Target, a RelE/ParE family toxin from an actinomycete type II toxin-antitoxin system: MSDQSYRIEVSGSAMRALSRLPEKMADAVLRFLDGPLTENPMRVTKPLGAELDSMRSGYVGIAYRVLVRIDEDKRVVQVMRIAHRADAYRPF

Starting binder, a 120-residue nanobody: EVQLAESGGGLVEPGGSLRLSCAASGRDVSRLTLGWGRQAPGKQRELVATILKNGFELYVDSVKGRFTISRDNAKNTVYLQMNSLKPEDTAVYYCNALNGGGSGGPGLSWGQGTQVTVSS

Folding the sequences together gives this model.
């Protein structure tokens, strides 16, 4: 395990969404979580604004988004939402 | 290419325990992201638990605290320990692995499944 790796925590709602994705999309999301997101979450996500200004968005293919909070002190990435881009940015 | 074979399913009373095994061949489980999904009659298959390459474990809420995923690199095997089983856990359980994509693209590789029935 790299000294730079982040721990990934996935909310119940995000895990439910992941569990029901088409298999190819679930594969893509898991690859994102298992590699880029743990290695360098700031590099692979973009900050959000307005109601979501505490959050960042990762892109998985054209259609899906992974919304996260990053706790730099604890080195934890909290995955808060996994959703189609049409629905991903609605307020919590 | 990875081949997956599940075993350990069966009939168990509510509140009971069962351990599923998934023997892998063709690839080392130490280098894979692996998991379990389940499919109840008339429903879509859903992921239940995943163990990442770095060892972090992910679970759906309905099984958190009751199910534990683990791997044994020496036996090239992945396990799902299921405790406090409920009738709602009745399903065919499938082991899966992230498949390294070829020209046909990436996808989850799945085993043939093992039936778990939590009887009334």
């Amino acid at each position: 395990m790299s000294d730079q790796s982040y721990r990934i925590e996935v909310s119940g709602s995000a895990m439910r969404a992941l569990s029901r994705l088409p298999e190819k999309m679930a594969d893509a999301v898991l690859r994102f979580l298992d590699g880029p997101l743990t290695e360098n979450p700031m590099r692979v996500t973009k900050p959000l604004g307005a109601e979501l200004d505490s959050m960042r968005s990762g892109y998985v293919g054209i259609a899906y988004r992974v919304l996260v909070r990053i706790d730099e002190d604890k080195r934890v990435v909290q995955v808060m939402r996994i959703a189609h881009r049409a629905d991903a940015y609605r307020p919590f | 290419e990875v081949q997956l074979a599940e075993s350990g399913g069966g009939l168990v009373e509510p509140g009971g325990s069962l351990r599923l095994s998934c023997a892998a061949s063709g690839r080392d489980v130490s280098r894979l992201t692996l998991g379990w999904g389940r499919q109840a009659p008339g429903k879509q298959r859903e992921l239940v638990a995943t163990i990442l390459k770095n060892g972090f474990e992910l679970y759906v809420d309905s099984v958190k605290g009751r199910f534990t995923i683990s791997r044994d690199n020496a036996k090239n095997t992945v396990y799902l320990q299921m405790n406090s089983l409920k009738p709602e856990d009745t399903a065919v359980y499938y082991c899966n692995a992230l498949n390294g994509g070829g020209s046909g693209g990436p996808g989850l590789s799945w085993g043939q499944g093992t039936q778990v029935t939590v009887s009334s």

The site is mostly helical, covering target residues from G12 to T38, with an adjoining strand that carries R7, I8 and V10. The nanobody starts with CDR2 against the target's strand, M15 and D34, CDR3 against D27, L30 and R31, and framework residues near S19 and E23. Numbering is sequential along each chain rather than by an antibody scheme, and all edits are on the binder. Every structure and binding change here is a computational prediction, not an observation.

Round 1 is K53Y/Y59F/G107K. In CDR2, K53 packs on the target's D34 and hydrogen bonds to it through the backbone, while Y59 grazes target M15 and CDR3's G107 grazes target D27. The variant ranks far lower than the starting design and has no reliable pose. Losing a positive charge beside an aspartate could matter, but the three edits cannot be separated.

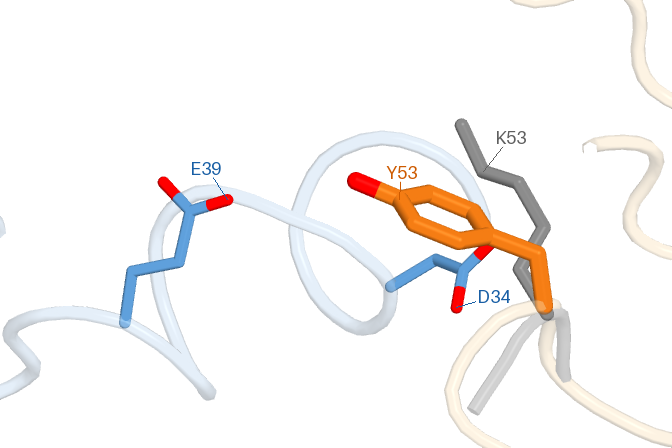
K53Y near target D34 and E39, with the old side chain in gray, the new one in orange and the target's residues in blue. Here and below, any dashes link polar atoms that lie close in one sampled model; some don't hold up in repeat predictions, and the text doesn't count them.

Round 2 tries L52I/K53G, changing two CDR2 neighbors that rest on target D34. The pair is predicted to be harmful, and its placement is uncertain. Glycine removes the lysine's charge and packing and may loosen the loop, though the isoleucine could also contribute.

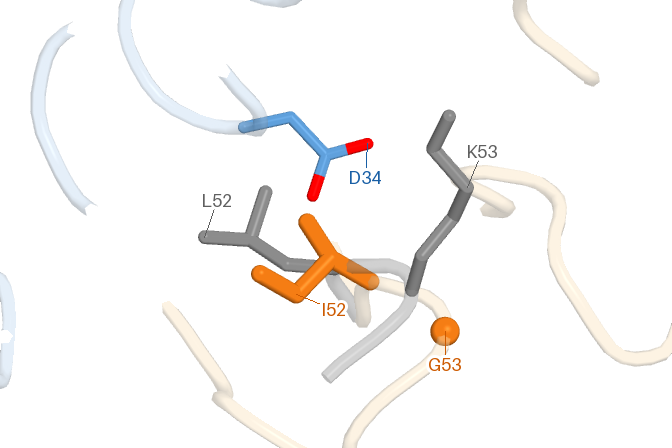
L52I/K53G beside target D34, with the variant laid onto the earlier design's pose.

In round 3, L52K/G107N replaces the leucine on target D34 and the glycine at the fringe of target D27. It ranks far lower, with no dependable structure. Lysine looks like a natural partner for aspartate, but a charge may be costly where a leucine sits enclosed.

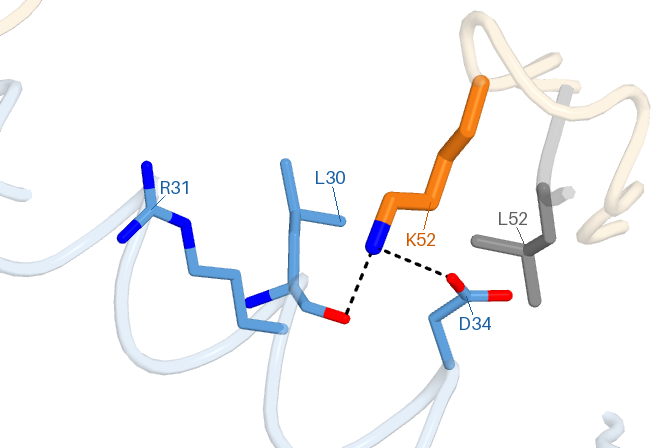
L52K with target L30, R31 and D34.

Round 4 combines L52K/L58Y/N99Y. Besides L52 on target D34, this involves CDR2's L58, which packs on target V10 and M15, and CDR3's N99, whose backbone hydrogen bonds to target R31. The set is predicted to be very harmful, and its binding mode is unresolved. Two bulky rings arrive with the lysine, so no single edit can be blamed.

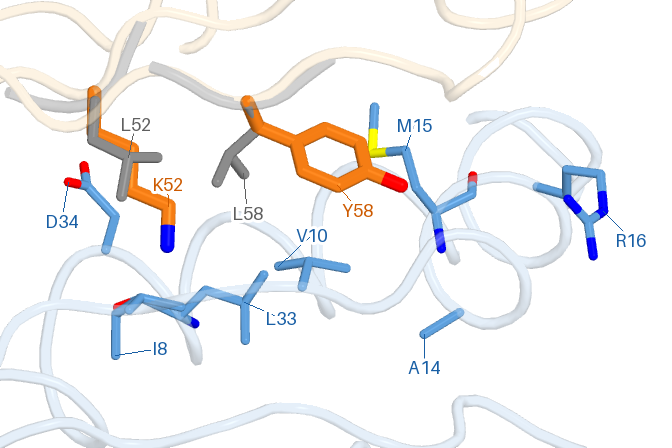
L58Y and L52K among target I8, V10, A14, M15, R16, L33 and D34, with the variant laid onto the earlier design's pose.

Round 5, L52F/L98N, swaps the leucine on target D34 and the CDR3 leucine lying across target D27, L30 and R31. This ranks lower and yields no trustworthy pose. Crowding at 52 is one possibility, and lost nonpolar contact at 98 is another.

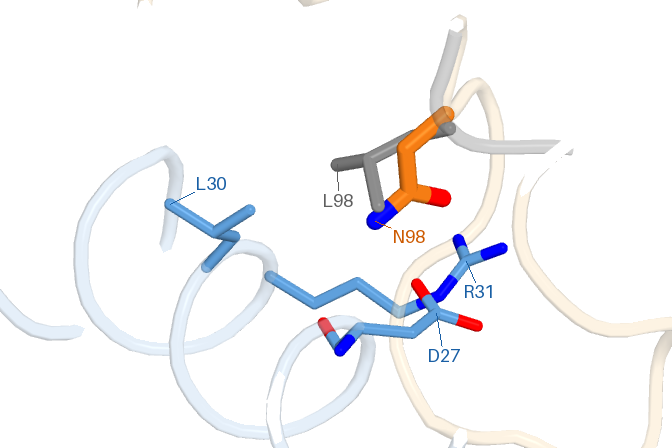
L98N by target D27, L30 and R31, with the variant laid onto the earlier design's pose.

Round 6 brings N54R/F56Y/G107V. In CDR2, N54 brushes target D34 and T38 and F56 packs on target R7, while G107 skims target D27. The prediction is that these edits are harmful together. All three add bulk, but without a credible pose the cause stays open.

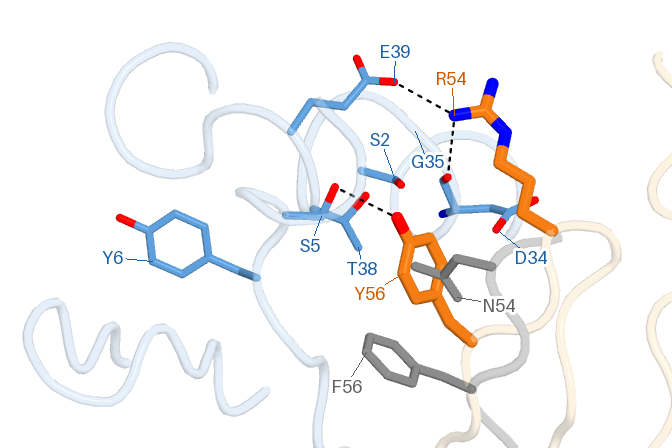
F56Y and N54R with target S2, S5, Y6, D34, G35, T38 and E39.

Round 7 pairs L52K/L98V, again changing the leucines on target D34 and on target D27, L30 and R31. The design ranks far lower and cannot be placed with confidence. L52K has now accompanied large drops with different partners, which makes it the likely culprit, although it is not tested alone.

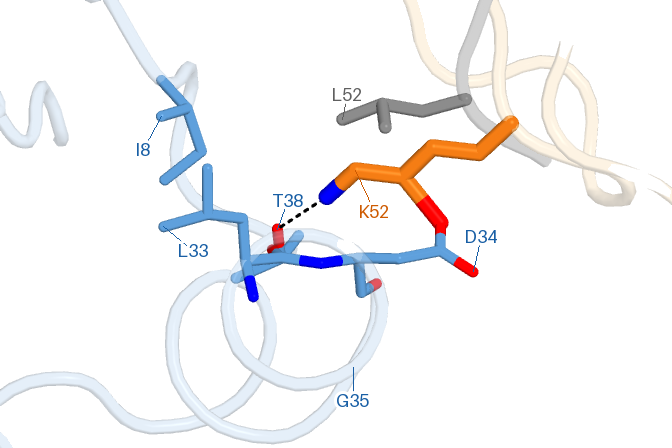
L52K among target I8, L33, D34, G35 and T38.

Round 8 makes L98Y/G101D in CDR3, where L98 covers target D27, L30 and R31 and G101 only just reaches R31. The variant ranks lower, with an uncertain pose. The ring may be too large, or the aspartate may restrict the glycine-rich loop.

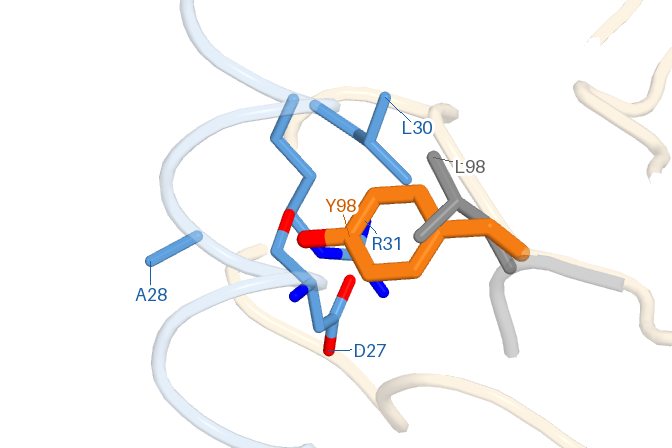
L98Y with target D27, A28, L30 and R31, the variant laid onto the earlier design's pose.

Round 9 applies K53R/F56Q, still to the starting design, with K53 against target D34 and F56 against target R7. The pair is predicted to be helpful and becomes the best design so far. R53 keeps the lysine's contacts and adds a salt bridge to D34 and a hydrogen bond to its backbone. Q56 packs on target R7 and I8 and hydrogen bonds to the I8 backbone. Arginine's broad charged tip suits a carboxylate, and glutamine can bond to a strand edge as phenylalanine cannot, so either or both may account for the gain.

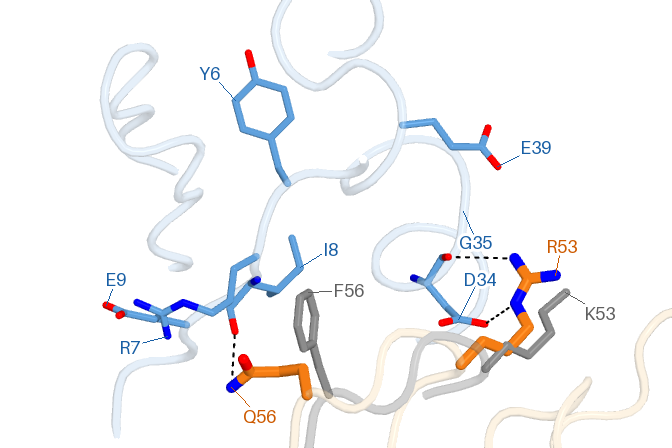
F56Q and K53R with target Y6, R7, I8, E9, D34, G35 and E39.

Round 10 tests L98I alone, at the leucine spanning target D27, L30 and R31. It is predicted to be harmless, ranking about level with the best design so far, and is not kept. I98 packs on L30 and R31 and gains a backbone hydrogen bond to R31, but it leaves D27, and binder Q56 stops packing on target I8. The gains and losses seem to cancel.

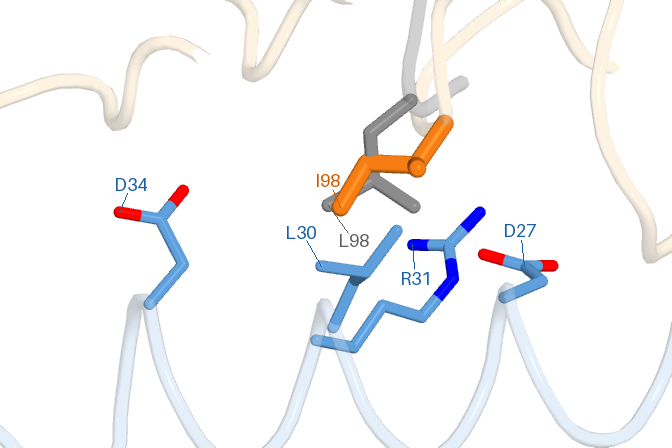
L98I with target D27, L30, R31 and D34.

Round 11 is L52Y, at a leucine that now packs on target I8 as well as D34. It ranks far lower, and no convincing pose emerges. As a lone edit, it shows that position 52 is sensitive. The space between the target's strand and helix is probably too tight for a tyrosine.

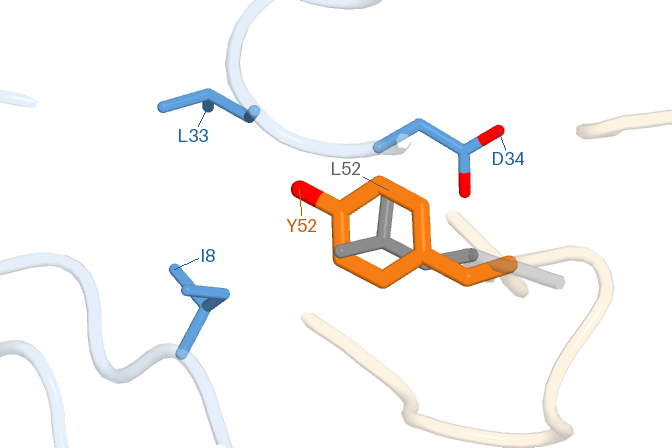
L52Y among target I8, L33 and D34.

Round 12, L52V/L98S, shrinks the leucine on target I8 and D34 and the one on target D27, L30 and R31. The ranking is essentially unchanged, so neither edit is carried forward. V52 retains D34 but loses I8, as does binder Q56. S98 trades packing for a hydrogen bond to D27, and binder P106 settles on target K24. Position 52 apparently tolerates a smaller aliphatic residue, and 98 need not be hydrophobic, at least in this pairing.

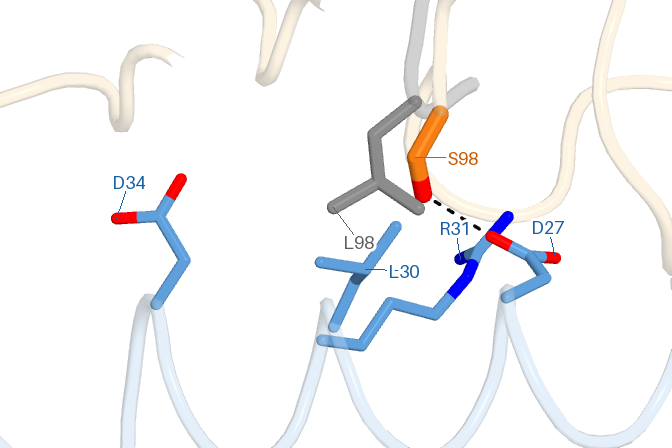
L98S with target D27, L30, R31 and D34.

Round 13 makes L58H, replacing the leucine on target V10 and M15. The edit is predicted to be harmful. H58 hydrogen bonds to the target's I8 backbone and packs on E9 and V10, but no longer reaches M15. The new bond probably does not repay the loss of a nonpolar side chain on this hydrophobic patch.

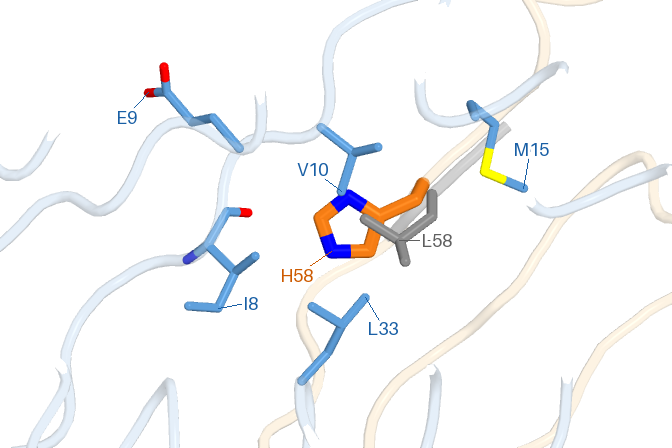
L58H with target I8, E9, V10, M15 and L33.

Round 14 joins L98I/G100L, changing the leucine on target D27, L30 and R31 and a CDR3 glycine with only glancing contact to R31. It ranks lower. L100 now packs on R31, while I98 holds just D27 and L30. Since L98I alone is neutral, G100L is the likely cause, perhaps by displacing I98 from R31 or stiffening the loop.

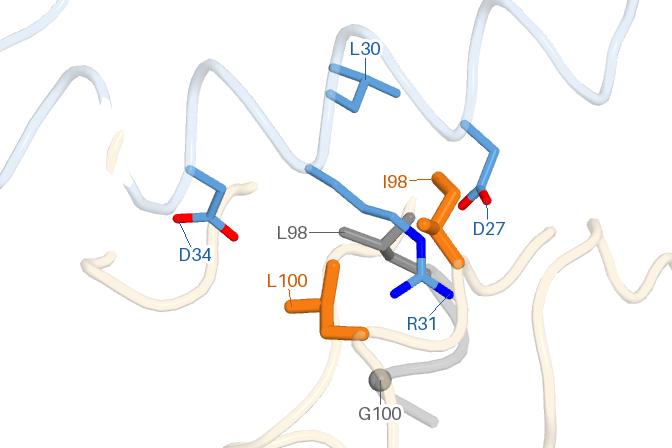
L98I/G100L with target D27, L30, R31 and D34.

Round 15 tries L108I in CDR3, where the leucine hardly meets target D27. This ranks higher, making it the best design so far, with K53R/F56Q retained. I108 packs on D27, and CDR1's T33 adds packing to its hydrogen bond with target D34. Branching closer to the backbone may seat the loop more snugly on the helix.

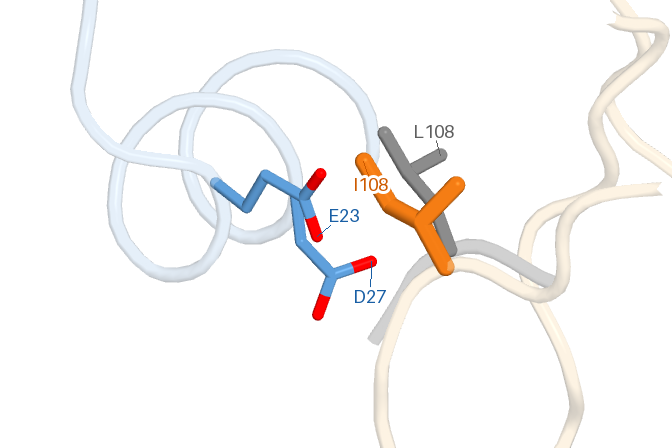
L108I near target E23 and D27.

Round 16 follows with I108Y, replacing the isoleucine now resting on target D27. It is predicted to be strongly harmful. Y108 packs on target E23, A26 and L30 instead, but elsewhere the binder loses T33's packing on D34, Q56's packing on R7 and N99's backbone bond to R31. The ring seems to gain local contact by shifting the rest of the nanobody out of position.

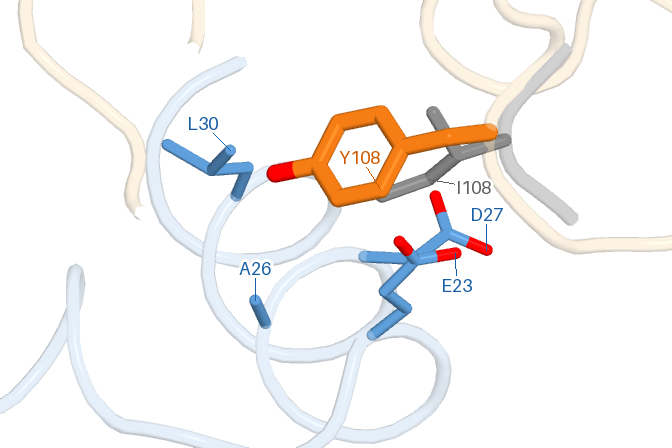
I108Y with target E23, A26, D27 and L30.

Round 17 introduces T33L/Y59K/N99R. T33 hydrogen bonds to and packs on target D34, Y59 lightly contacts target M15, and N99's backbone bonds to target R31. The combination ranks higher and is kept. L33 packs on target R31 and D34, R99's backbone bonds to target D27, and K59 stays peripheral. The binder's own R31 gains a backbone bond to the target's R31, and framework L47 adds packing on target L18 and a backbone bond to S19. In exchange, R53 loses its bond to the D34 backbone, L98 its packing on target R31, and I108 its packing on D27. The interface appears to resettle as a whole, so no one edit earns the credit.

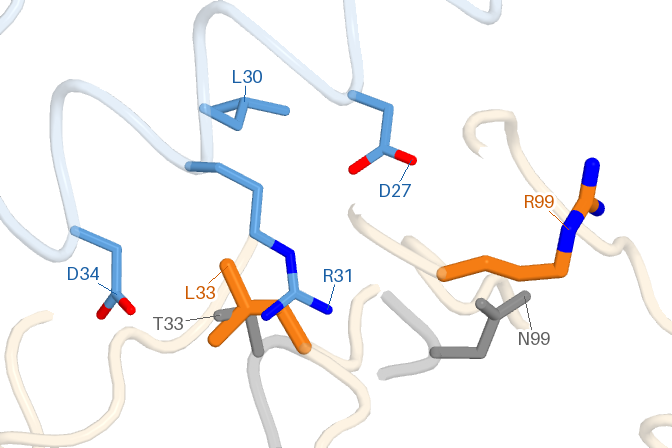
T33L and N99R with target D27, L30, R31 and D34.

The best design overall carries T33L/K53R/F56Q/Y59K/N99R/L108I. It ranks far higher than the start, and its interface is predicted with confidence.

Final sequence: EVQLAESGGGLVEPGGSLRLSCAASGRDVSRLLLGWGRQAPGKQRELVATILRNGQELKVDSVKGRFTISRDNAKNTVYLQMNSLKPEDTAVYYCNALRGGGSGGPGISWGQGTQVTVSS

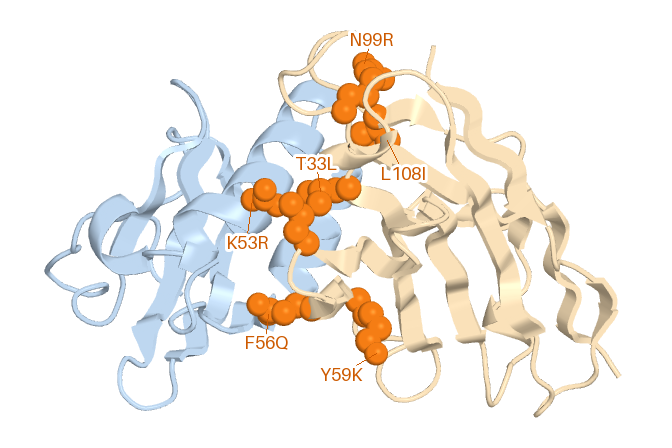
The whole final complex, with the target in pale blue, the binder in pale orange and side chains that differ from the start as orange spheres.

The predictions favor a binder that surrounds the target's D34, with a compact aliphatic residue at 52 and, in the best design, a salt-bridging arginine at 53 and a leucine at 33. Along the target's strand, they favor leucine at 58 over the hydrophobic patch, and a glutamine at 56 that hydrogen bonds to the Y6 and I8 backbone. CDR3 meets target D27 largely through the backbone of R99, G100 and G107, with isoleucine preferred at 108, finally resting on target E23. Position 98 is more forgiving, accepting isoleucine, or serine alongside V52. Framework L47, V60 and W110 complete the modelled interface at target L18 and S19, M15, and E23, respectively.

The predictions argue against tyrosine at 52 or 108, histidine at 58 and probably lysine at 52. Every variant that replaces a CDR3 glycine also ranks lower, though always with other edits present. On this target, a new local contact seems worthwhile only when the rest of the interface stays well seated.